User: What surface does the binder cover on this XRE family transcriptional regulator from Bacteroidales?

Target: MAVTKAILEKWMVAQKRHRLSDKQVQMARELGLNPDKLGKIDNHKQEPWKAPLPQFIEHIYFKRFKREKPETVKPLKQILKEMETKKKLQKEKKEERRKQRALSSDSAAE

Starting 67-residue minibinder: QPPLPLIPIEKIGTLSEEELQDLLDYIYLYLAMSPDIPNYEEYEKQAEEYIKIIEKYLKKLRKKKKQ

Structure prediction before any mutation:
């Protein structure tokens, strides 16, 4: 369930392979689909009652969430960049807390 | 995870076109989620068997509607 770089990279491959828009990728991720297994749907599109994969994703998304689009749509590359920024900020906060604890220990040694 | 909550195979022929399509959508969603559970291969085979039968009945219903 945790979002990792590896999972996002799998979604980048799947997006290119299946020609999905950023919106459709976001929908598929919210549905909990496995990026390595989308071909199981795509390979069955020869019949008139089967929608192509992109349309299937949008159809199921609406059926499950009762809305036509996600609240937020971001390109996968932007999501990766935000993860890197968040990691950097967490590292900086951790350094600041370490400095404050060190200063408090010095005061108590008085 | 439980097995797919599917009706008996012999009852698939009693479903309406809409019910068949809804069941098919559900099964494709399950396959695309591909949950990491111990017996998934068994459920996958079951799902594929059901897909074949459902598509057969949908083809029959589609042919009748075009007449």
């Amino acid at each position: 369930m945790a979002v990792t770089k590896a999972i996002l990279e799998k979604w980048m491959v799947a997006q290119k392979r299946h020609r999905l828009s950023d919106k459709q990728v976001q929908m598929a991720r919210e549905l909990g689909l496995n990026p390595d297994k989308l071909g199981k749907i795509d390979n069955h599109k020869q019949e008139p009652w089967k929608a192509p994969l992109p349309q299937f994703i949008e159809h199921i998304y609406f059926k499950r969430f009762k809305r036509e689009k996600p609240e937020t749509v971001k390109p996968l590359k932007q999501i990766l960049k935000e993860m890197e920024t968040k990691k950097k900020l967490q590292k900086e906060k951790k350094e600041e807390r370490r400095k404050q604890r060190a200063l408090s220990s010095d005061s108590a040694a008085e | 995870q439980p097995p797919l909550p599917l009706i008996p195979i012999e009852k698939i022929g009693t479903l309406s076109e809409e019910e068949l399509q809804d069941l098919l959508d559900y099964i494709y969603l399950y396959l695309a989620m591909s949950p990491d559970i111990p017996n998934y291969e068994e459920y996958e085979k079951q799902a594929e068997e059901y897909i074949k039968i459902i598509e057969k009945y949908l083809k029959k219903l589609r042919k009748k509607k075009k007449q």

Advisor: It covers a hydrophobic patch formed by the target's Ile41, Phe56 and Ile60, bordered by lysines 37, 40, 50 and 63 and a loop carrying Trp49. The binder's second helix lies across the patch, and its third reaches Lys40 and Trp49. All structures and binding effects here are computed, and none is measured.

User: With the starting binder as the template, what do Leu24→Lys and Leu31→Ile do?

Advisor: The variant ranks worse. In the second helix, Leu24 only grazes the target's Trp49, and Leu31 its Lys37 and Lys40. The new complex cannot be placed reliably, and such faint original contacts do not explain why.

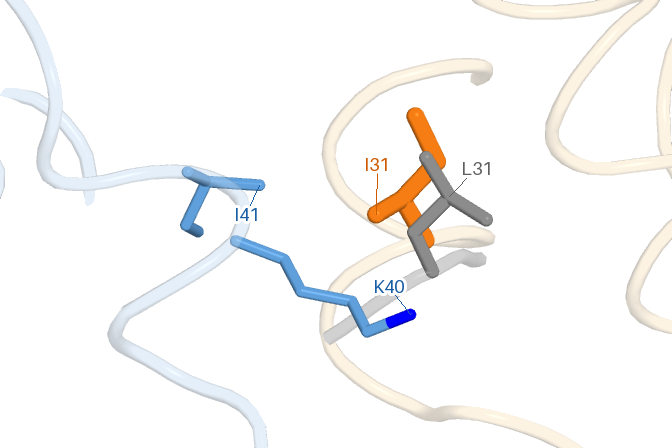
Leu31→Ile near the target's Lys40 and Ile41, with the old side chain gray, the new one orange and target residues blue. In every panel, a dashed line is a polar contact in that particular model; the description keeps to bonds found in a majority of the models.

User: What about Leu24→Pro with Ser34→Ala?

Advisor: The predicted effect is strongly negative. Ser34, in a binder loop, originally rests against the target's Lys37, but no dependable arrangement emerges for this variant. Proline may disrupt the second helix, although neither substitution is isolated.

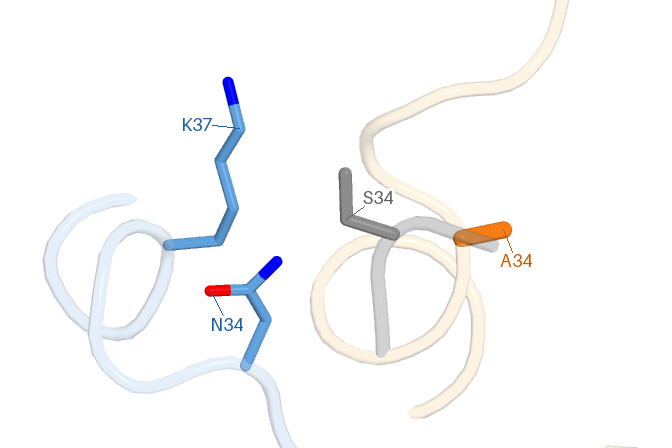
Ser34→Ala beside the target's Asn34 and Lys37.

User: And Ser34→Asp alone?

Advisor: It is predicted to be neutral. The residue leaves the target's Lys37 and instead touches and hydrogen-bonds to its Asn34, apparently an even trade.

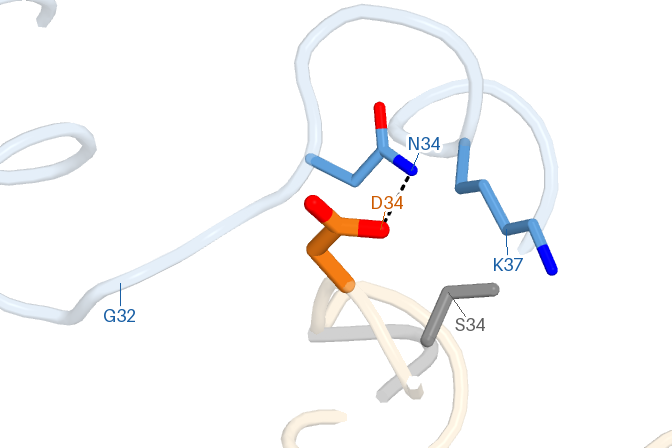
Ser34→Asp with the target's Gly32, Asn34 and Lys37.

User: How does Asp22→Trp with Leu58→Gln fare?

Advisor: It is predicted to bind more weakly. In the template, Asp22 on the second helix forms a salt bridge with the target's Lys63, and Leu58 on the third lies against Trp49. Tryptophan cannot supply that charge and glutamine is more polar than leucine, so either could matter. The resulting binding mode is uncertain.

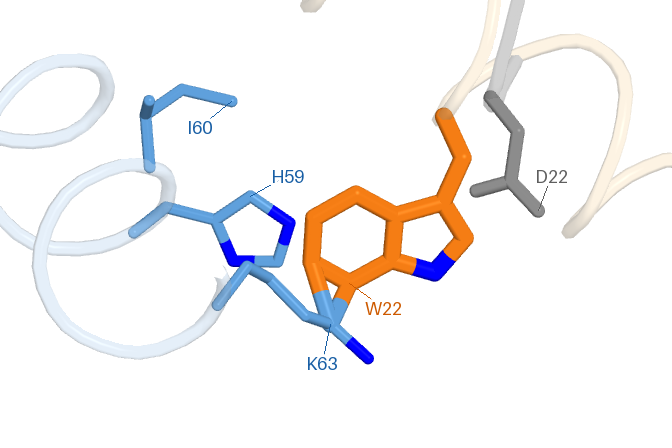
Asp22→Trp near the target's His59, Ile60 and Lys63.

User: What happens with just Leu58→Pro?

Advisor: The rank is about the same. Position 58 loses steady contact with the target, Trp49 included, and the binder's Glu55 comes near the like-charged target Glu47. The leucine's contact therefore seems dispensable.

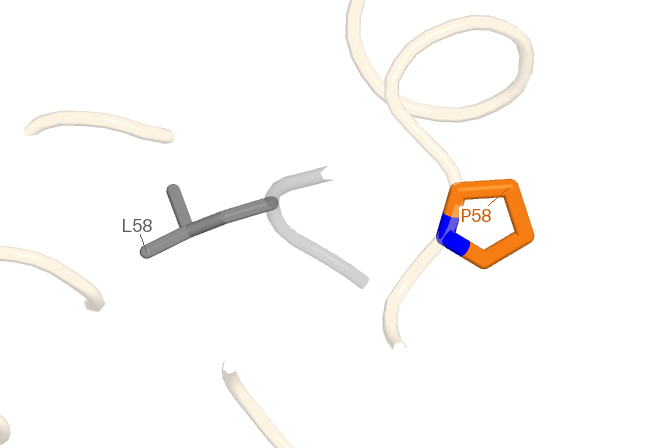
Leu58→Pro, with the old binder laid onto the new pose and no target residue close enough to draw.

User: And Glu48→Asp with Leu58→Val?

Advisor: The predicted effect is neutral again. Valine still meets the target's Trp49, and either acid at binder position 48 merely brushes Lys40. Both substitutions shorten a side chain while preserving its character.

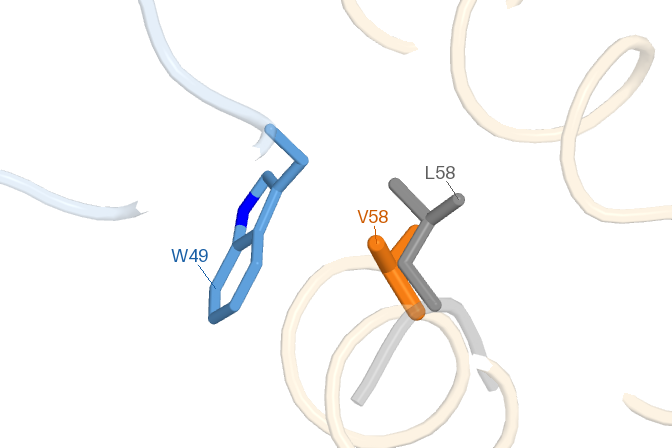
Leu58→Val beside the target's Trp49.

User: What comes of Leu24→Trp with Glu44→Lys?

Advisor: This variant is inferior by the score, and its placement is unresolved. Glu44, on the third helix, normally pairs with the target's Lys40, so a lysine there could turn attraction into repulsion. The bulk added at position 24, near Trp49, may also contribute.

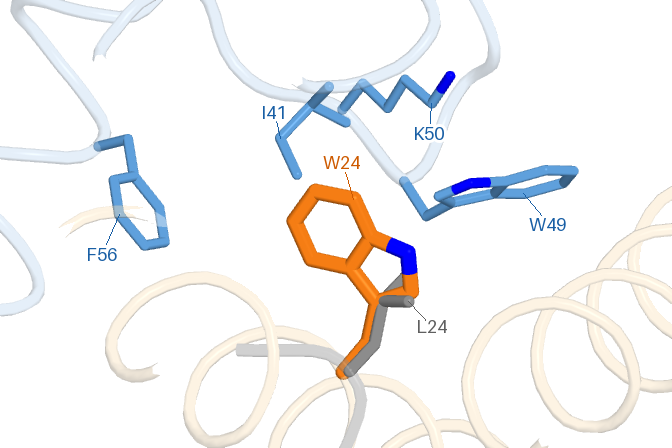
Leu24→Trp among the target's Ile41, Trp49, Lys50 and Phe56.

User: How about Asp22→Val with Leu58→His?

Advisor: The pair is predicted to be deleterious, with no trustworthy model of the complex. The acid facing the target's Lys63 and the leucine against Trp49 are both gone. Since position 58 tolerates proline and valine, I suspect the lost charge, though histidine could have its own cost.

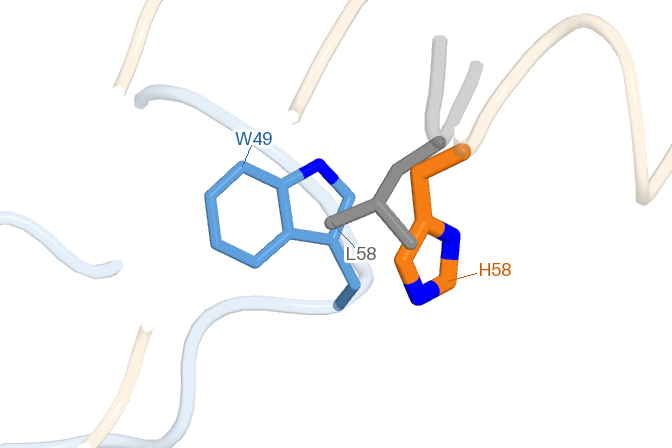
Leu58→His next to the target's Trp49.

User: What do Leu29→Phe and Glu55→Asp do?

Advisor: The variant ranks far better and becomes the template. On the second helix, Leu29 reaches only the target's Ile60, whereas phenylalanine also reaches Leu31 and Leu33, plausibly filling the hydrophobic patch more fully. On the third, Asp55 keeps the Lys50 salt bridge and the Trp49 contact, gives up snug contact with Lys50, and adds a hydrogen bond to Trp49. The binder's Tyr40 also settles against Lys37. The two substitutions cannot be credited separately.

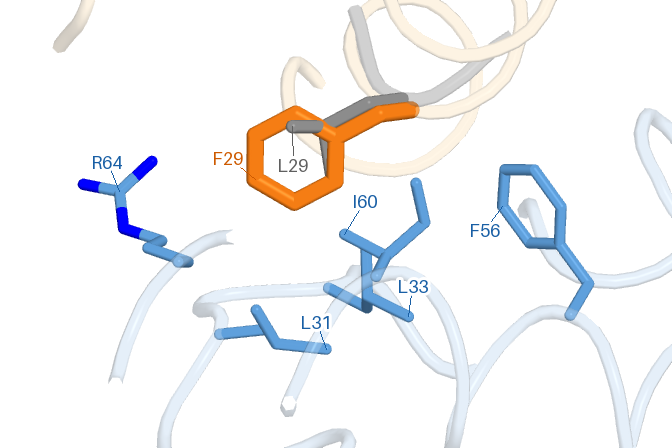
Leu29→Phe among the target's Leu31, Leu33, Phe56, Ile60 and Arg64.

User: On that template, what about Asp25→Ile with Tyr40→Asp?

Advisor: Binding is predicted to be much weaker, and no clear docking geometry remains. Asp25, in the second helix, sits against the target's Phe56 and Ile60 while hydrogen-bonding to His59, a bond that isoleucine's side chain cannot make. The tyrosine ring against Lys37 disappears too, so the cause may be shared.

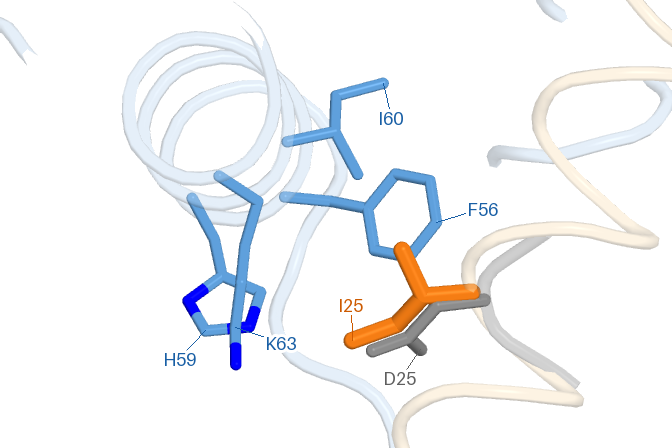
Asp25→Ile facing the target's Phe56, His59, Ile60 and Lys63.

User: And Glu44→Asn with Asp55→Ser?

Advisor: That ranks worse. The binder loses its salt bridges to the target's Lys40 and Lys50, along with the hydrogen bond to Trp49. Asn44 only skims Lys40, and Ser55 skims Glu47 and Trp49. Leu24 gains contact with Trp49, but this apparently cannot make up for removing acids from a lysine-rich border.

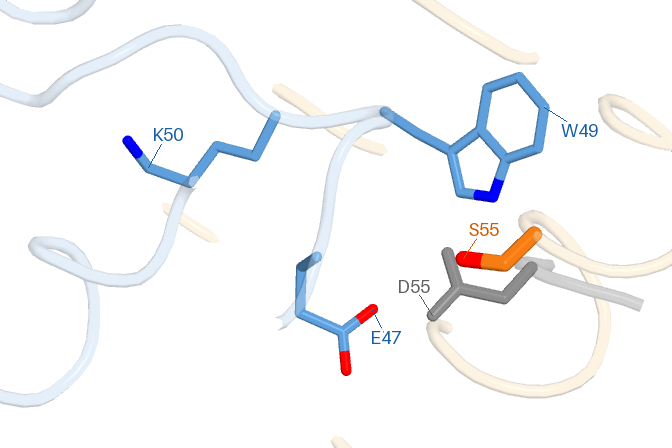
Asp55→Ser near the target's Glu47, Trp49 and Lys50.

User: What does Ala32→Ile do?

Advisor: It is predicted to bind more tightly, and this variant is the new template. Like alanine, isoleucine at this second-helix position touches the target's Ile41 and makes a backbone hydrogen bond with Asn34, but it also reaches Leu33 and Lys37. The binder's Ser34 gains a backbone bond to Gly32 and contact with Asn34, while Phe29 loses Leu31. The larger hydrophobic side chain probably fills space that alanine leaves open.

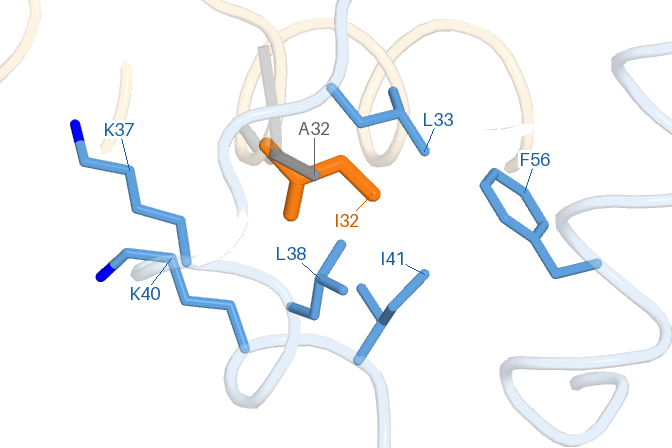
Ala32→Ile among the target's Leu33, Lys37, Leu38, Lys40, Ile41 and Phe56.

User: How does Ser34→Asp behave in this setting?

Advisor: It ranks about level with the template. Aspartate keeps the backbone bond to the target's Gly32, which needs no particular side chain, and the contact with Asn34. The binder's Leu24 contact and Asp55 salt bridge with Lys50 both drop out, without evident cost.

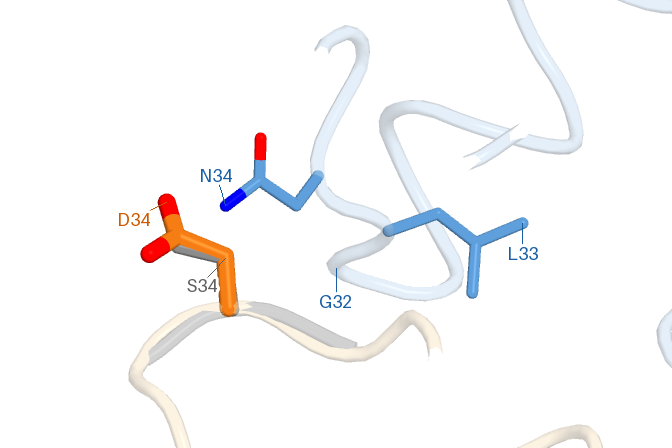
Ser34→Asp beside the target's Gly32, Leu33 and Asn34.

User: What about Lys59→Arg with Arg62→Tyr?

Advisor: The pair is predicted to be beneficial and is carried into the template. Both third-helix positions touch the target's Trp49 before and after. Arg59 adds a salt bridge to Glu47, and Tyr62 extends to Pro48, while Ile32 picks up Lys40. Arginine's reach and an aromatic ring against proline both plausibly suit this loop, but their shares are unknown.

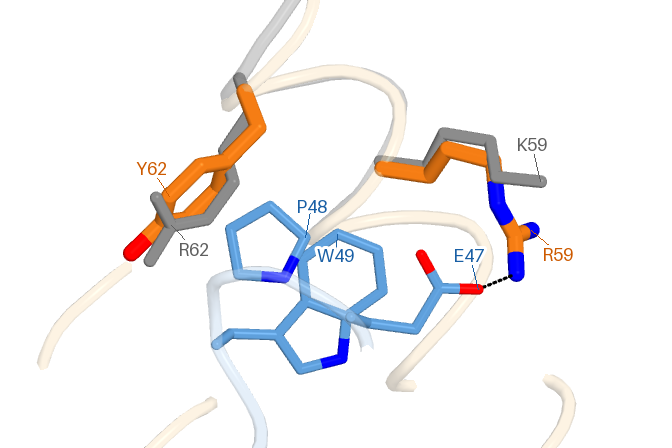
Lys59→Arg and Arg62→Tyr with the target's Glu47, Pro48 and Trp49.

User: And Ser34→Asp together with Lys52→Arg?

Advisor: The predicted effect is neutral. Binder position 34 retains its contacts with the target's Gly32 and Asn34, and neither residue at 52, on the third helix, engages the target consistently. Ile32 loses its Lys40 contact, seemingly a minor one.

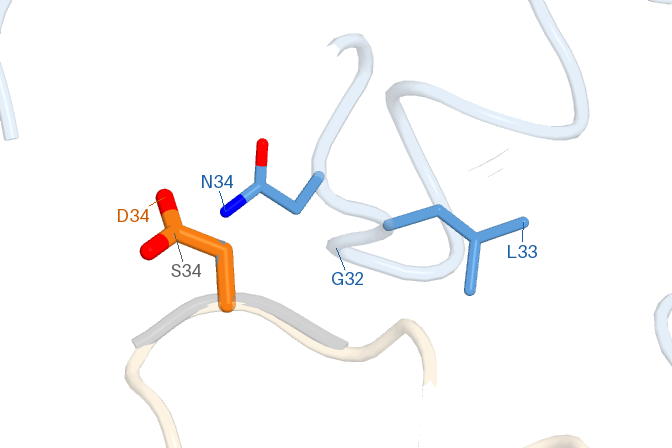
Ser34→Asp near the target's Gly32, Leu33 and Asn34.

User: How do Asp25→Val and Asp36→Tyr fare?

Advisor: The variant is far inferior by the score and has no reliable bound position. In the template, Asp25 touches the target's Phe56 and Ile60, hydrogen-bonds to His59 and pairs with Lys63, while the loop residue Asp36 pairs with Lys37. Both charges are removed. Two large setbacks now involve a hydrophobic residue at 25, which implicates that position without isolating it.

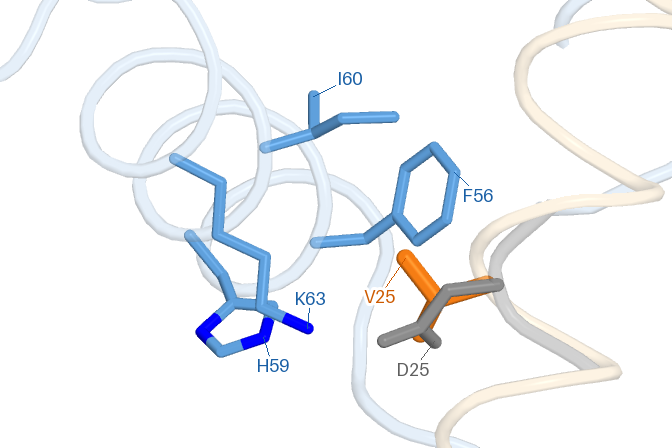
Asp25→Val facing the target's Phe56, His59, Ile60 and Lys63.

User: What about Tyr28→Gln with Glu48→Tyr?

Advisor: The ranking is essentially unchanged. Gln28, in the second helix, still meets the target's Ile41 and Phe56, but lacks tyrosine's His44 contact and hydrogen bond to Lys50. Tyr48 lightly touches Lys40, where glutamate has no lasting contact, and Ile32 swaps Lys40 for Leu38.

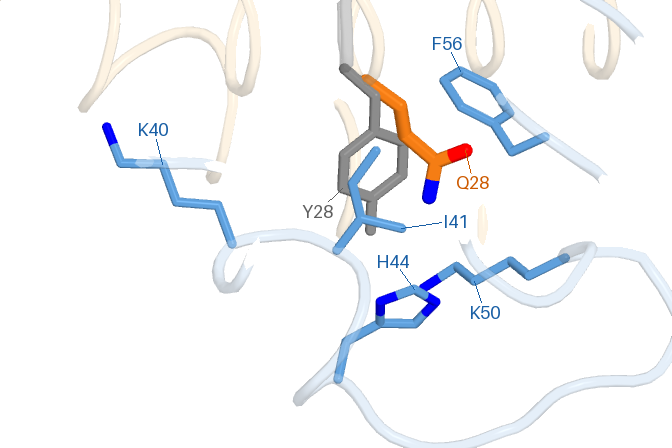
Tyr28→Gln among the target's Lys40, Ile41, His44, Lys50 and Phe56.

User: And Tyr28→Thr?

Advisor: Its predicted effect is negative. Threonine keeps and loses the same target partners as glutamine, so those alone do not explain the difference. Here the binder's Asp36 and Tyr40 also let go of Lys37, and Ile32 of Lys40, although Phe29 gains Leu31 and Ile32 gains Phe56. A short, β-branched residue may seat the helix differently, but the glutamine variant's second substitution clouds the comparison.

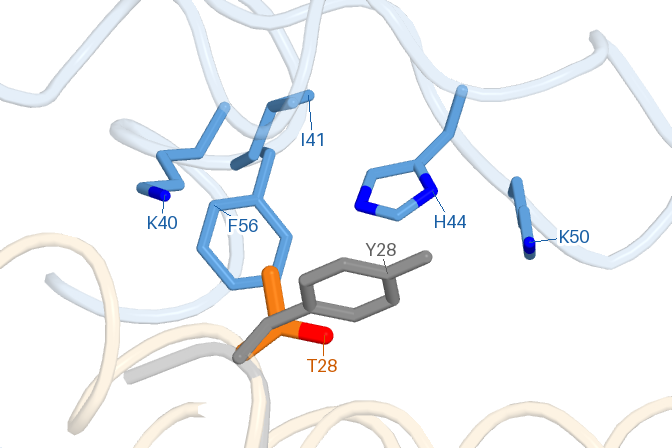
Tyr28→Thr among the target's Lys40, Ile41, His44, Lys50 and Phe56.

User: Which design is best overall, and what does this target want?

Advisor: The best carries Leu29→Phe, Ala32→Ile, Glu55→Asp, Lys59→Arg and Arg62→Tyr. It ranks far better than the start and has a confidently predicted interface.

Final binder: QPPLPLIPIEKIGTLSEEELQDLLDYIYFYLIMSPDIPNYEEYEKQAEEYIKIIDKYLRKLYKKKKQ

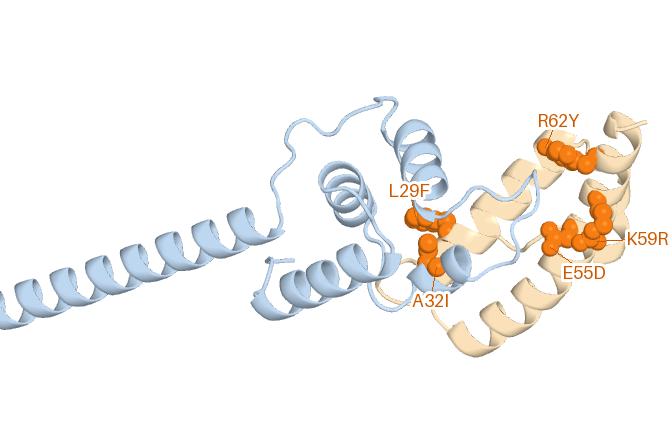
The whole final complex, with the target pale blue, the binder pale orange and side chains that differ from the start as orange spheres.

The predictions favor substantial hydrophobic side chains over the target's central patch: Phe29 against Leu33, and Ile32 against Leu33 and Ile41, the only gain traced to a single substitution. Beside them, Tyr28 covers Ile41 and Phe56, and glutamine may serve there too.

Around the patch, they favor acids facing the target's lysines: Asp22 and Asp25 at Lys63, Asp36 at Lys37, Glu44 at Lys40 and Asp55 at Lys50. Along the target's Glu47, Pro48 and Trp49, they favor the combination of Arg59 and the aromatic Tyr62. Binder positions 34, 48, 52 and 58 accept some variation.

They disfavor threonine at 28 and, on the evidence of paired substitutions only, changing Leu24 or removing the charge from those acids, especially by putting a hydrophobic residue at 25.